# Side-chain edits at a nanobody–rubredoxin interface

An exposed tryptophan, a glutamate and a short, mostly nonpolar strand set a binder a mixed chemical problem: it must cover greasy surface while accommodating the polar groups displaced from water. Such a site was examined here on a rubredoxin from Betaproteobacteria, with a nanobody (VHH) as the binder. All structures and binding outcomes were computed, and none was measured.

Target sequence: MSDPGKKTLGAAGSETRSEGGGIGSGTDHGILGGAGPKMECGVCWQVYDPELGDEVWQIPPGTPFAALPPHWSCPHCSAQQERFLVLTE

Starting nanobody: QVQLVESGGGLVQAGDSLTLSCAASGRTFGILAMGWFRQHPGKEREFVASIRVSDGDTYYADSVKGRFTISRDDVKNMVYLQMNSLKPEDTAVYYCAARDLVLIGGIPQVKHYWGQGTQVTVSS

Structure prediction before any mutation:
Amino acid sequence: MSDPGKKTLGAAGSETRSEGGGIGSGTDHGILGGAGPKMECGVCWQVYDPELGDEVWQIPPGTPFAALPPHWSCPHCSAQQERFLVLTE
Amino acid sequence: QVQLVESGGGLVQAGDSLTLSCAASGRTFGILAMGWFRQHPGKEREFVASIRVSDGDTYYADSVKGRFTISRDDVKNMVYLQMNSLKPEDTAVYYCAARDLVLIGGIPQVKHYWGQGTQVTVSS
Repeated sequence: MSDPGKKTLGAAGSETRSEGGGIGSGTDHGILGGAGPKMECGVCWQVYDPELGDEVWQIPPGTPFAALPPHWSCPHCSAQQERFLVLTE
Repeated sequence: QVQLVESGGGLVQAGDSLTLSCAASGRTFGILAMGWFRQHPGKEREFVASIRVSDGDTYYADSVKGRFTISRDDVKNMVYLQMNSLKPEDTAVYYCAARDLVLIGGIPQVKHYWGQGTQVTVSS
């Protein structure tokens, strides 16, 4: 279900992805879903979810916000990365 | 901590206008922005509009641009959504949201607060 319609809902704050390291796996990149917090555009509230990546910029799932290309900007409003806020919950 | 109470929803006919209101109360210092989201039957919530507290800057989803207007009363921590030229496609539960600044371990992060929602139904 890679439905673009999932783009905005903070569905009751319940779906914080688990950040547990894979026990003994050693692969912090990829399988774990522990790619760091969701980040929210300070202008348009669009959420960058590291678990999902970003289809517009072809950022693969599992990419932490800090690992985004330096020129990446909000796919919806073009706000610069400095405008993004760490989203708790 | 922060309570949001929506009002103004109801049943209207296509082409009508409706104004939603949202009152923020409680510990409202630190609110950075307020906005509206909506949830259509069987779908996820989607962004509608927001207004930044520091300067009043607004942003709208494309589907409502030109028809909806968000505004805020700076003194009362009230936000309004004026909805004009309503269509059956605007039928949804509308939620007020606030972006609050919180400190976790001294580190600033944002948290959303949500109202309970108000139903808007637009009949043809």

Residues were numbered sequentially along each chain, without an antibody numbering scheme. In the starting model, binder residues A33, F37, F47, S50, A97, R99 and H112 surrounded target W45, while CDR3 ran alongside target L85 to T88. Each trial made one edit to the running best, initially the starting nanobody.

## The tryptophan pocket and the strand pairing

Trial 1 made A33->S in CDR1, where the alanine had rested against target W45. The predicted affinity was compromised. The variant could not be placed reliably on the target, so its contacts were unknown. A hydroxyl may have been unwelcome beside the largely nonpolar indole ring.

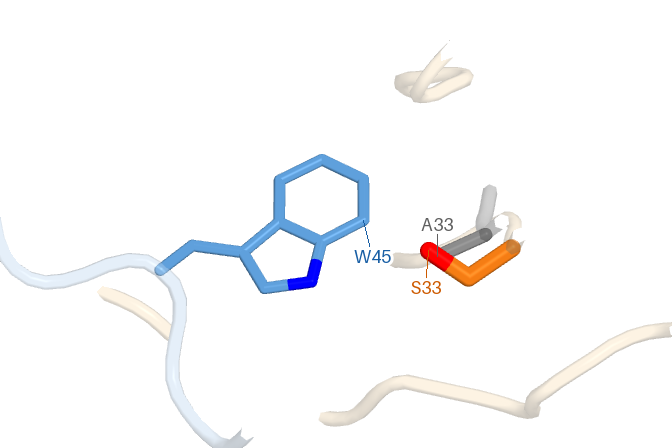
A33->S beside target W45, with the old side chain in gray, the new one in orange and target residues in blue. Here and below, any dashes link polar atoms that lie close in one sampled model; the description keeps to bonds found in a majority of the models.

Trial 2 made V110->H in CDR3. The valine had lain against target L85 and L87, and its backbone was hydrogen-bonded to those of V86 and T88. Binding was expected to decrease relative to the running best. No dependable binding geometry emerged. A larger, polar imidazole probably suited the leucines less well than valine, which also favors the extended backbone needed for strand pairing.

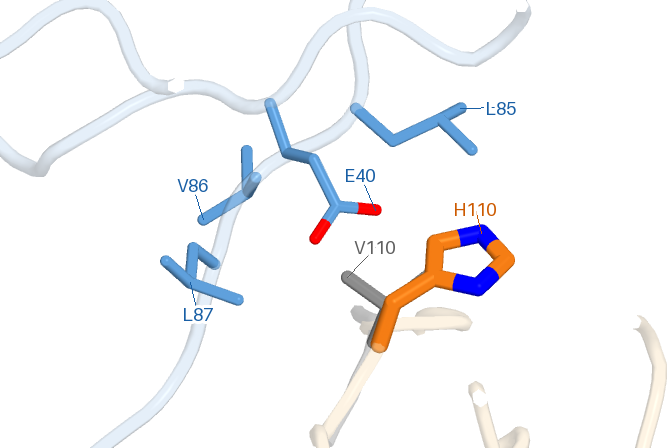
V110->H with target E40, L85, V86 and L87.

Trial 3 made K111->Y at the next CDR3 position, where lysine had contacted target T88. Predicted affinity turned out lower, and the binder's placement was again uncertain. The edit both removed a positive charge and added a rigid ring, and either could have been responsible.

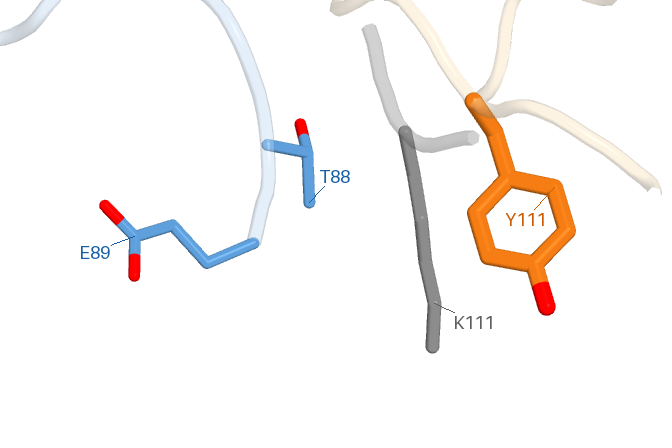
K111->Y with target T88 and E89.

Trial 4 made Q109->S in CDR3, where glutamine had lain against target V86 and T88. Introduced into the running best, it produced a large gain in predicted binding and was carried forward. Serine touched the same residues, so the contacts did not explain the gain.

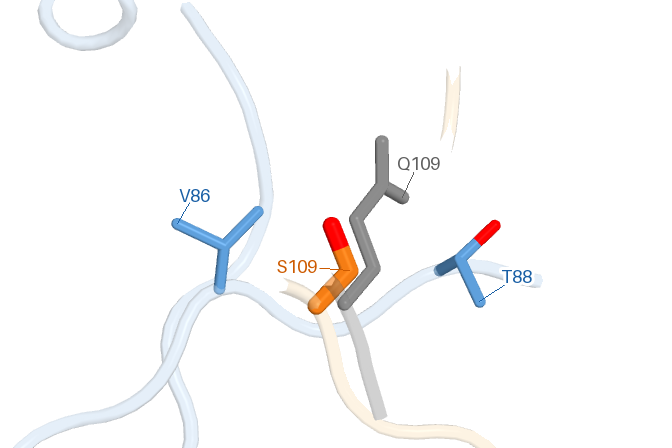
Q109->S with target V86 and T88, the old binder overlaid on the new pose.

Trial 5 made A33->E, at an alanine that now only grazed target W45. Edited this way, the binder was predicted to bind much less strongly, although the glutamate formed a hydrogen bond to W45. That bond may not have repaid the cost of taking a carboxylate out of water. Together with the serine result, this suggested that the position favored a small nonpolar residue.

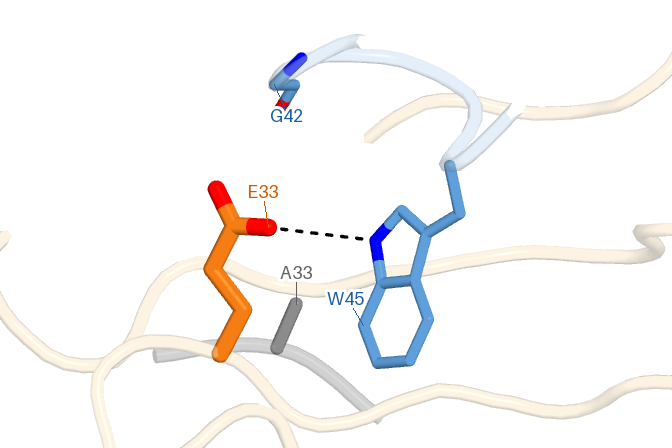
A33->E with target G42 and W45.

## CDR3 along the glutamate and the C-terminal segment

Trial 6 made H112->D in CDR3. The histidine had hydrogen-bonded to target E40 and contacted E40, W45 and L87. Versus the running best, the variant was predicted to be the stronger binder, and the edit was kept. Aspartate still touched W45 but gave up the hydrogen bond and placed a negative charge near E40. These changes would ordinarily be unfavorable and did not account for the improvement.

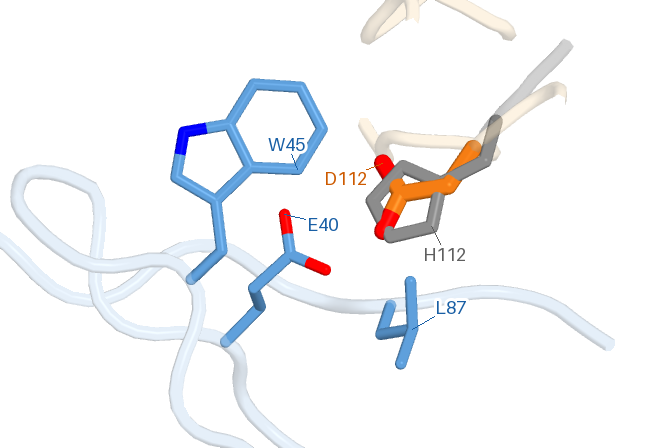
H112->D with target E40, W45 and L87.

Trial 7 made K111->R, where the lysine now had only marginal contact with target T88. The predicted affinity was essentially unaltered, and lysine stayed. The pose shifted, and arginine lay against T88 and E89. A long, positively charged side chain may have suited the target's acidic C terminus, but the added contact brought no evident benefit.

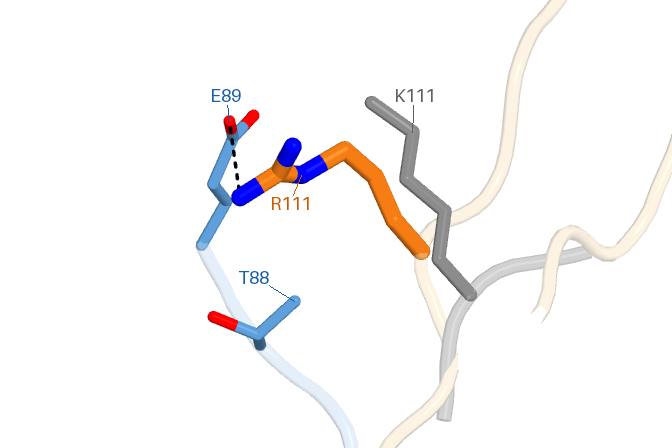
K111->R with target T88 and E89.

Trial 8 made K111->Q, replacing the same lysine at the edge of target T88. Binding was expected to fall far below that of the running best. The modelling gave no trustworthy arrangement of the complex. Because glutamine is also flexible and polar but is uncharged, the result pointed to a role for the positive charge.

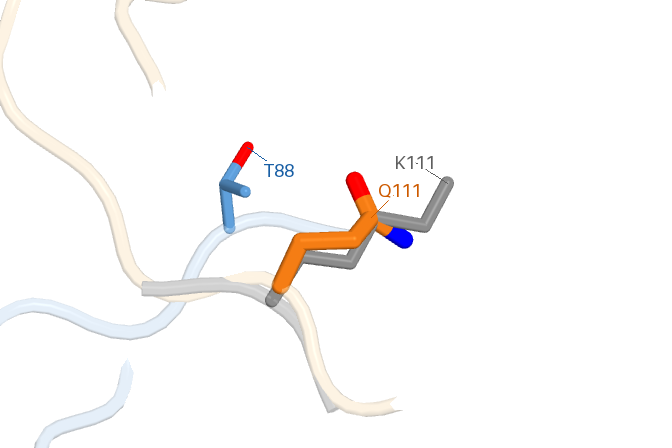
K111->Q near target T88, the variant overlaid on the earlier design's pose.

Trial 9 made K111->T, again at the lysine that brushed target T88. Predicted affinity turned out much lower. Threonine made contact with T88, while binder S109 lost its own contact there. Every neutral replacement had now fared worse and arginine had not, which suggested that charge mattered more here than touching T88.

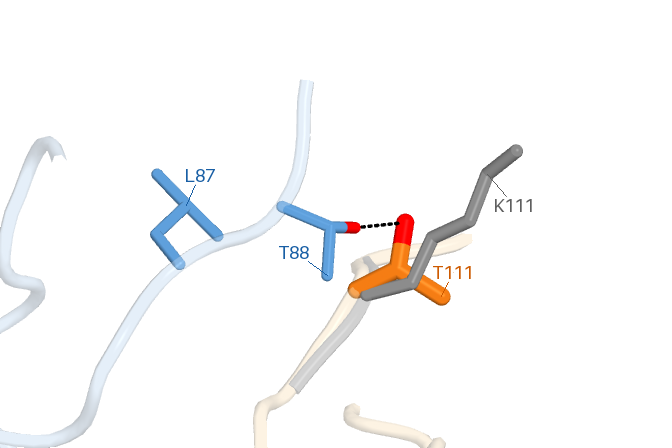
K111->T with target L87 and T88.

Trial 10 made R99->M in CDR3. The arginine had formed a salt bridge with target E40, hydrogen-bonded to the backbone of C41 and G42, and contacted G42, W45 and L85. The edit produced a gain in predicted binding and joined the running best.

Methionine kept only the contacts with G42 and W45, and the surrounding interface readjusted. Binder R52 met target R83, while binder V110 reached E40 and gained a backbone hydrogen bond to T88. Contacts of binder Y59, S109 and D112 with target C44, T88 and W45, respectively, were lost. A nonpolar chain may have covered the indole at a lower desolvation cost than arginine, although the readjustment could also have contributed.

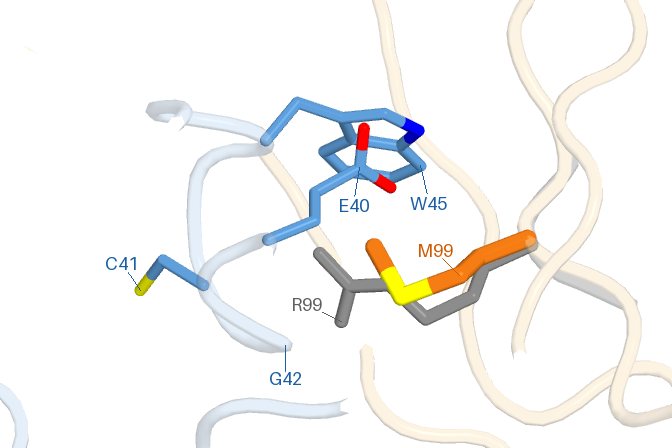
R99->M with target E40, C41, G42 and W45, the old binder overlaid on the new pose.

## Loop positions around the contact surface

Trial 11 made L103->I at a CDR3 position with no persistent target contact. With this edit, the binder was predicted to bind about as strongly, and leucine was retained. Isoleucine did not engage the target either, as was plausible for an exchange of isomers away from the interface.

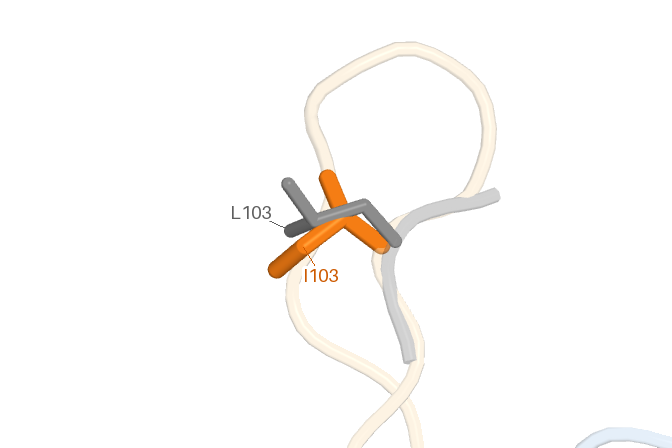
L103->I, with no target residue near enough to be drawn.

Trial 12 repeated K111->R, now with M99 present and the lysine still just reaching target T88. Versus the running best, the variant was predicted to be an equally good binder and was not adopted. Arginine contacted T88, but binder I104 lost its contact with that residue and V110 lost its recently gained hydrogen bond to it. The preserved charge again offered a likely reason for the tolerance.

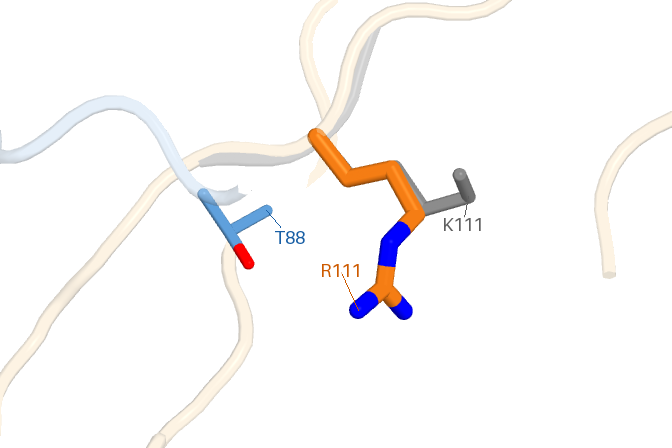
K111->R with target T88, the old binder overlaid on the new pose.

Trial 13 made G30->N in CDR1, where glycine had no regular partner on the target. The predicted affinity was about the same, and the edit was set aside. Asparagine also stayed clear of the target, and the loop apparently had room for it.

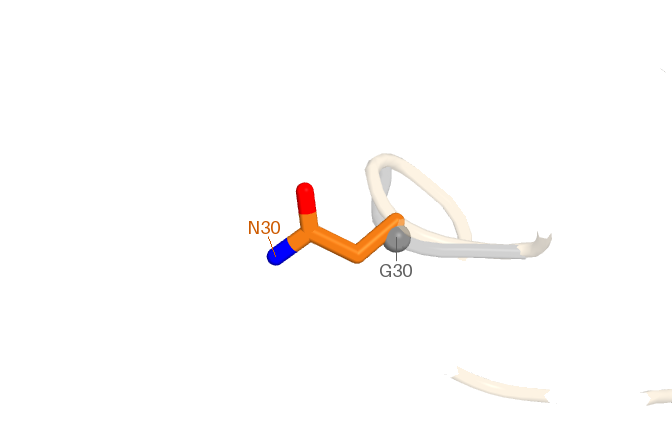
G30->N, the old binder overlaid on the new pose, with no target residue near enough to be drawn.

## The glutamate and the flank of the strand

Trial 14 made D112->T. In the running best, the aspartate sat close to the like charge of target E40 and hydrogen-bonded to W45. Binding was expected to decrease sharply. Threonine hydrogen-bonded to E40 and touched W45 without bonding to it; binder Y59 regained target C44, and binder R52 lost contact with target R83. Histidine and threonine had both bonded to E40 and both fared worse than aspartate, so that bond appeared to be a poor guide. The carboxylate's acceptance of a hydrogen bond from the indole may have mattered more in this background.

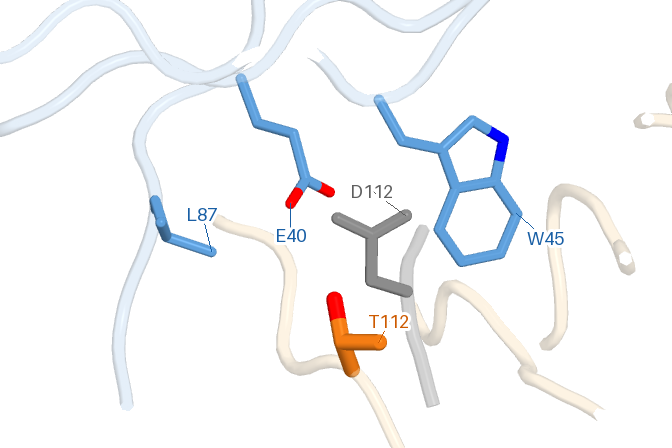
D112->T with target E40, W45 and L87.

Trial 15 made S109->E, where serine lay against target V86. Predicted affinity was roughly unchanged, and serine stayed. Glutamate contacted V86 and T88 and hydrogen-bonded to T88, while binder I104 lost its contact with T88, perhaps an even trade. Since glutamate is about the size of glutamine, small size alone was unlikely to explain the earlier gain from serine.

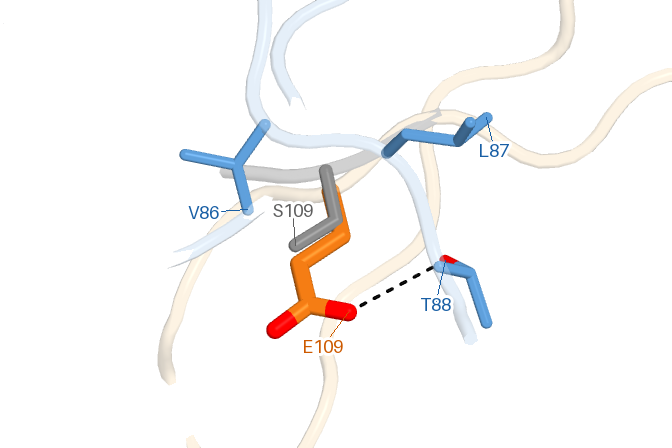
S109->E with target V86, L87 and T88, the old binder overlaid on the new pose.

Trial 16 made I107->P in CDR3, where isoleucine only skimmed target V86. It produced no net change in predicted binding and was not kept. Proline remained just as peripheral. Binder M99 gained contact with target E40, while binder R52, I104 and V110 lost contacts with R83, T88 and E40, respectively, suggesting that these particular contacts were dispensable.

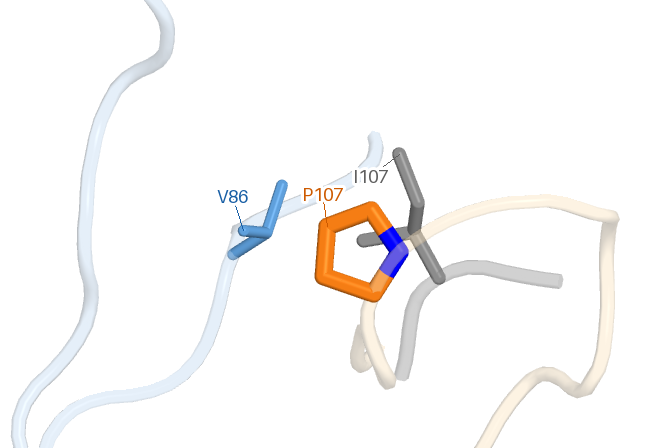
I107->P with target V86, the old binder overlaid on the new pose.

## CDR2 and CDR1 beside the pocket

Trial 17 made R52->N in CDR2, where the arginine had lain against target R83 despite their like charges. The edited binder was predicted to bind about as strongly, so arginine remained. Asparagine scarcely reached R83. Relief of repulsion may have offset the lost contact, or neither may have mattered much.

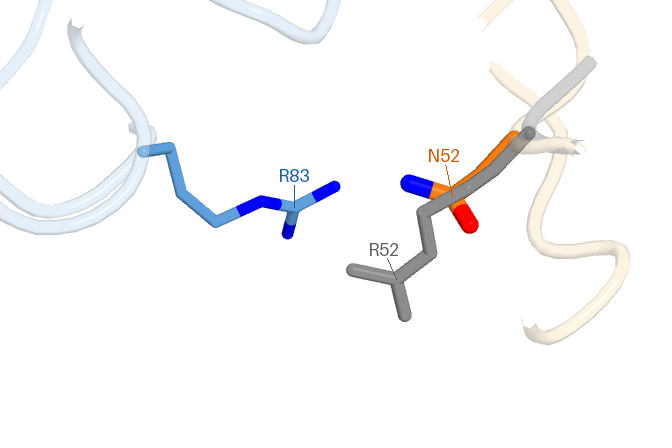
R52->N with target R83.

Trial 18 made M34->I in CDR1, at a methionine with only glancing contact to target W45. The variant was predicted to be about as good a binder as the running best and was not adopted. Isoleucine made similarly slight contact, consistent with one nonpolar residue standing in for another outside the pocket.

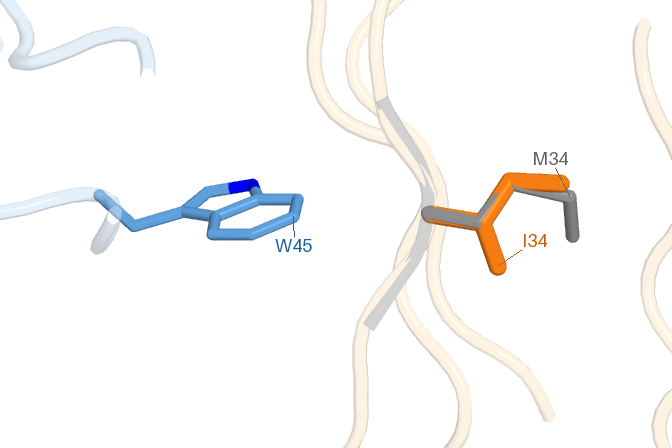
M34->I with target W45, the old binder overlaid on the new pose.

## What the predictions favored

The overall best design carried Q109->S, H112->D and R99->M. Its interface was modelled with confidence, and it was predicted to bind far better than the starting nanobody.

Final nanobody: QVQLVESGGGLVQAGDSLTLSCAASGRTFGILAMGWFRQHPGKEREFVASIRVSDGDTYYADSVKGRFTISRDDVKNMVYLQMNSLKPEDTAVYYCAAMDLVLIGGIPSVKDYWGQGTQVTVSS

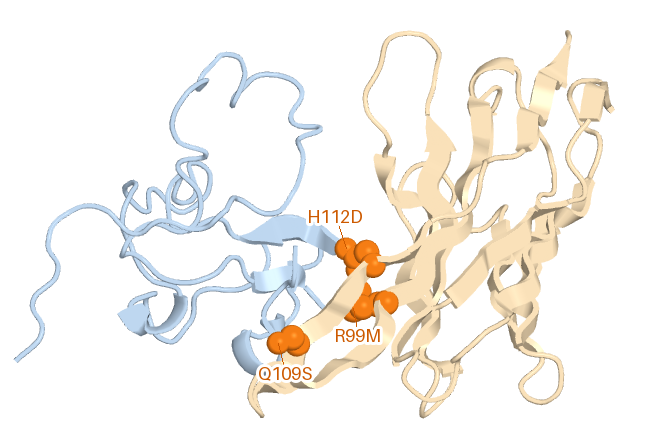
The final complex, with the target in pale blue, the binder in pale orange and the side chains that differ from the start as orange spheres.

The predictions favored a mostly nonpolar enclosure for target W45. Binder F37, F47, S50 and A97 lined it but were never varied. Methionine was preferred to arginine at binder position 99, and alanine to polar residues at 33. At 112, aspartate was preferred despite the nearby target E40, and it ended up hydrogen-bonded to W45.

Along target L85 to T88, the predictions favored backbone pairing through binder V110, with its compact hydrophobic side chain against the leucines. Position 109 did best with serine or glutamate, and position 111 called for lysine or arginine. The edits at binder positions 30, 34, 52, 103 and 107 made little difference.

The changes to avoid were polar residues at 33, histidine at 110, neutral residues at 111 and threonine at 112. A salt bridge or hydrogen bond to target E40 was not in itself a sign of stronger predicted binding.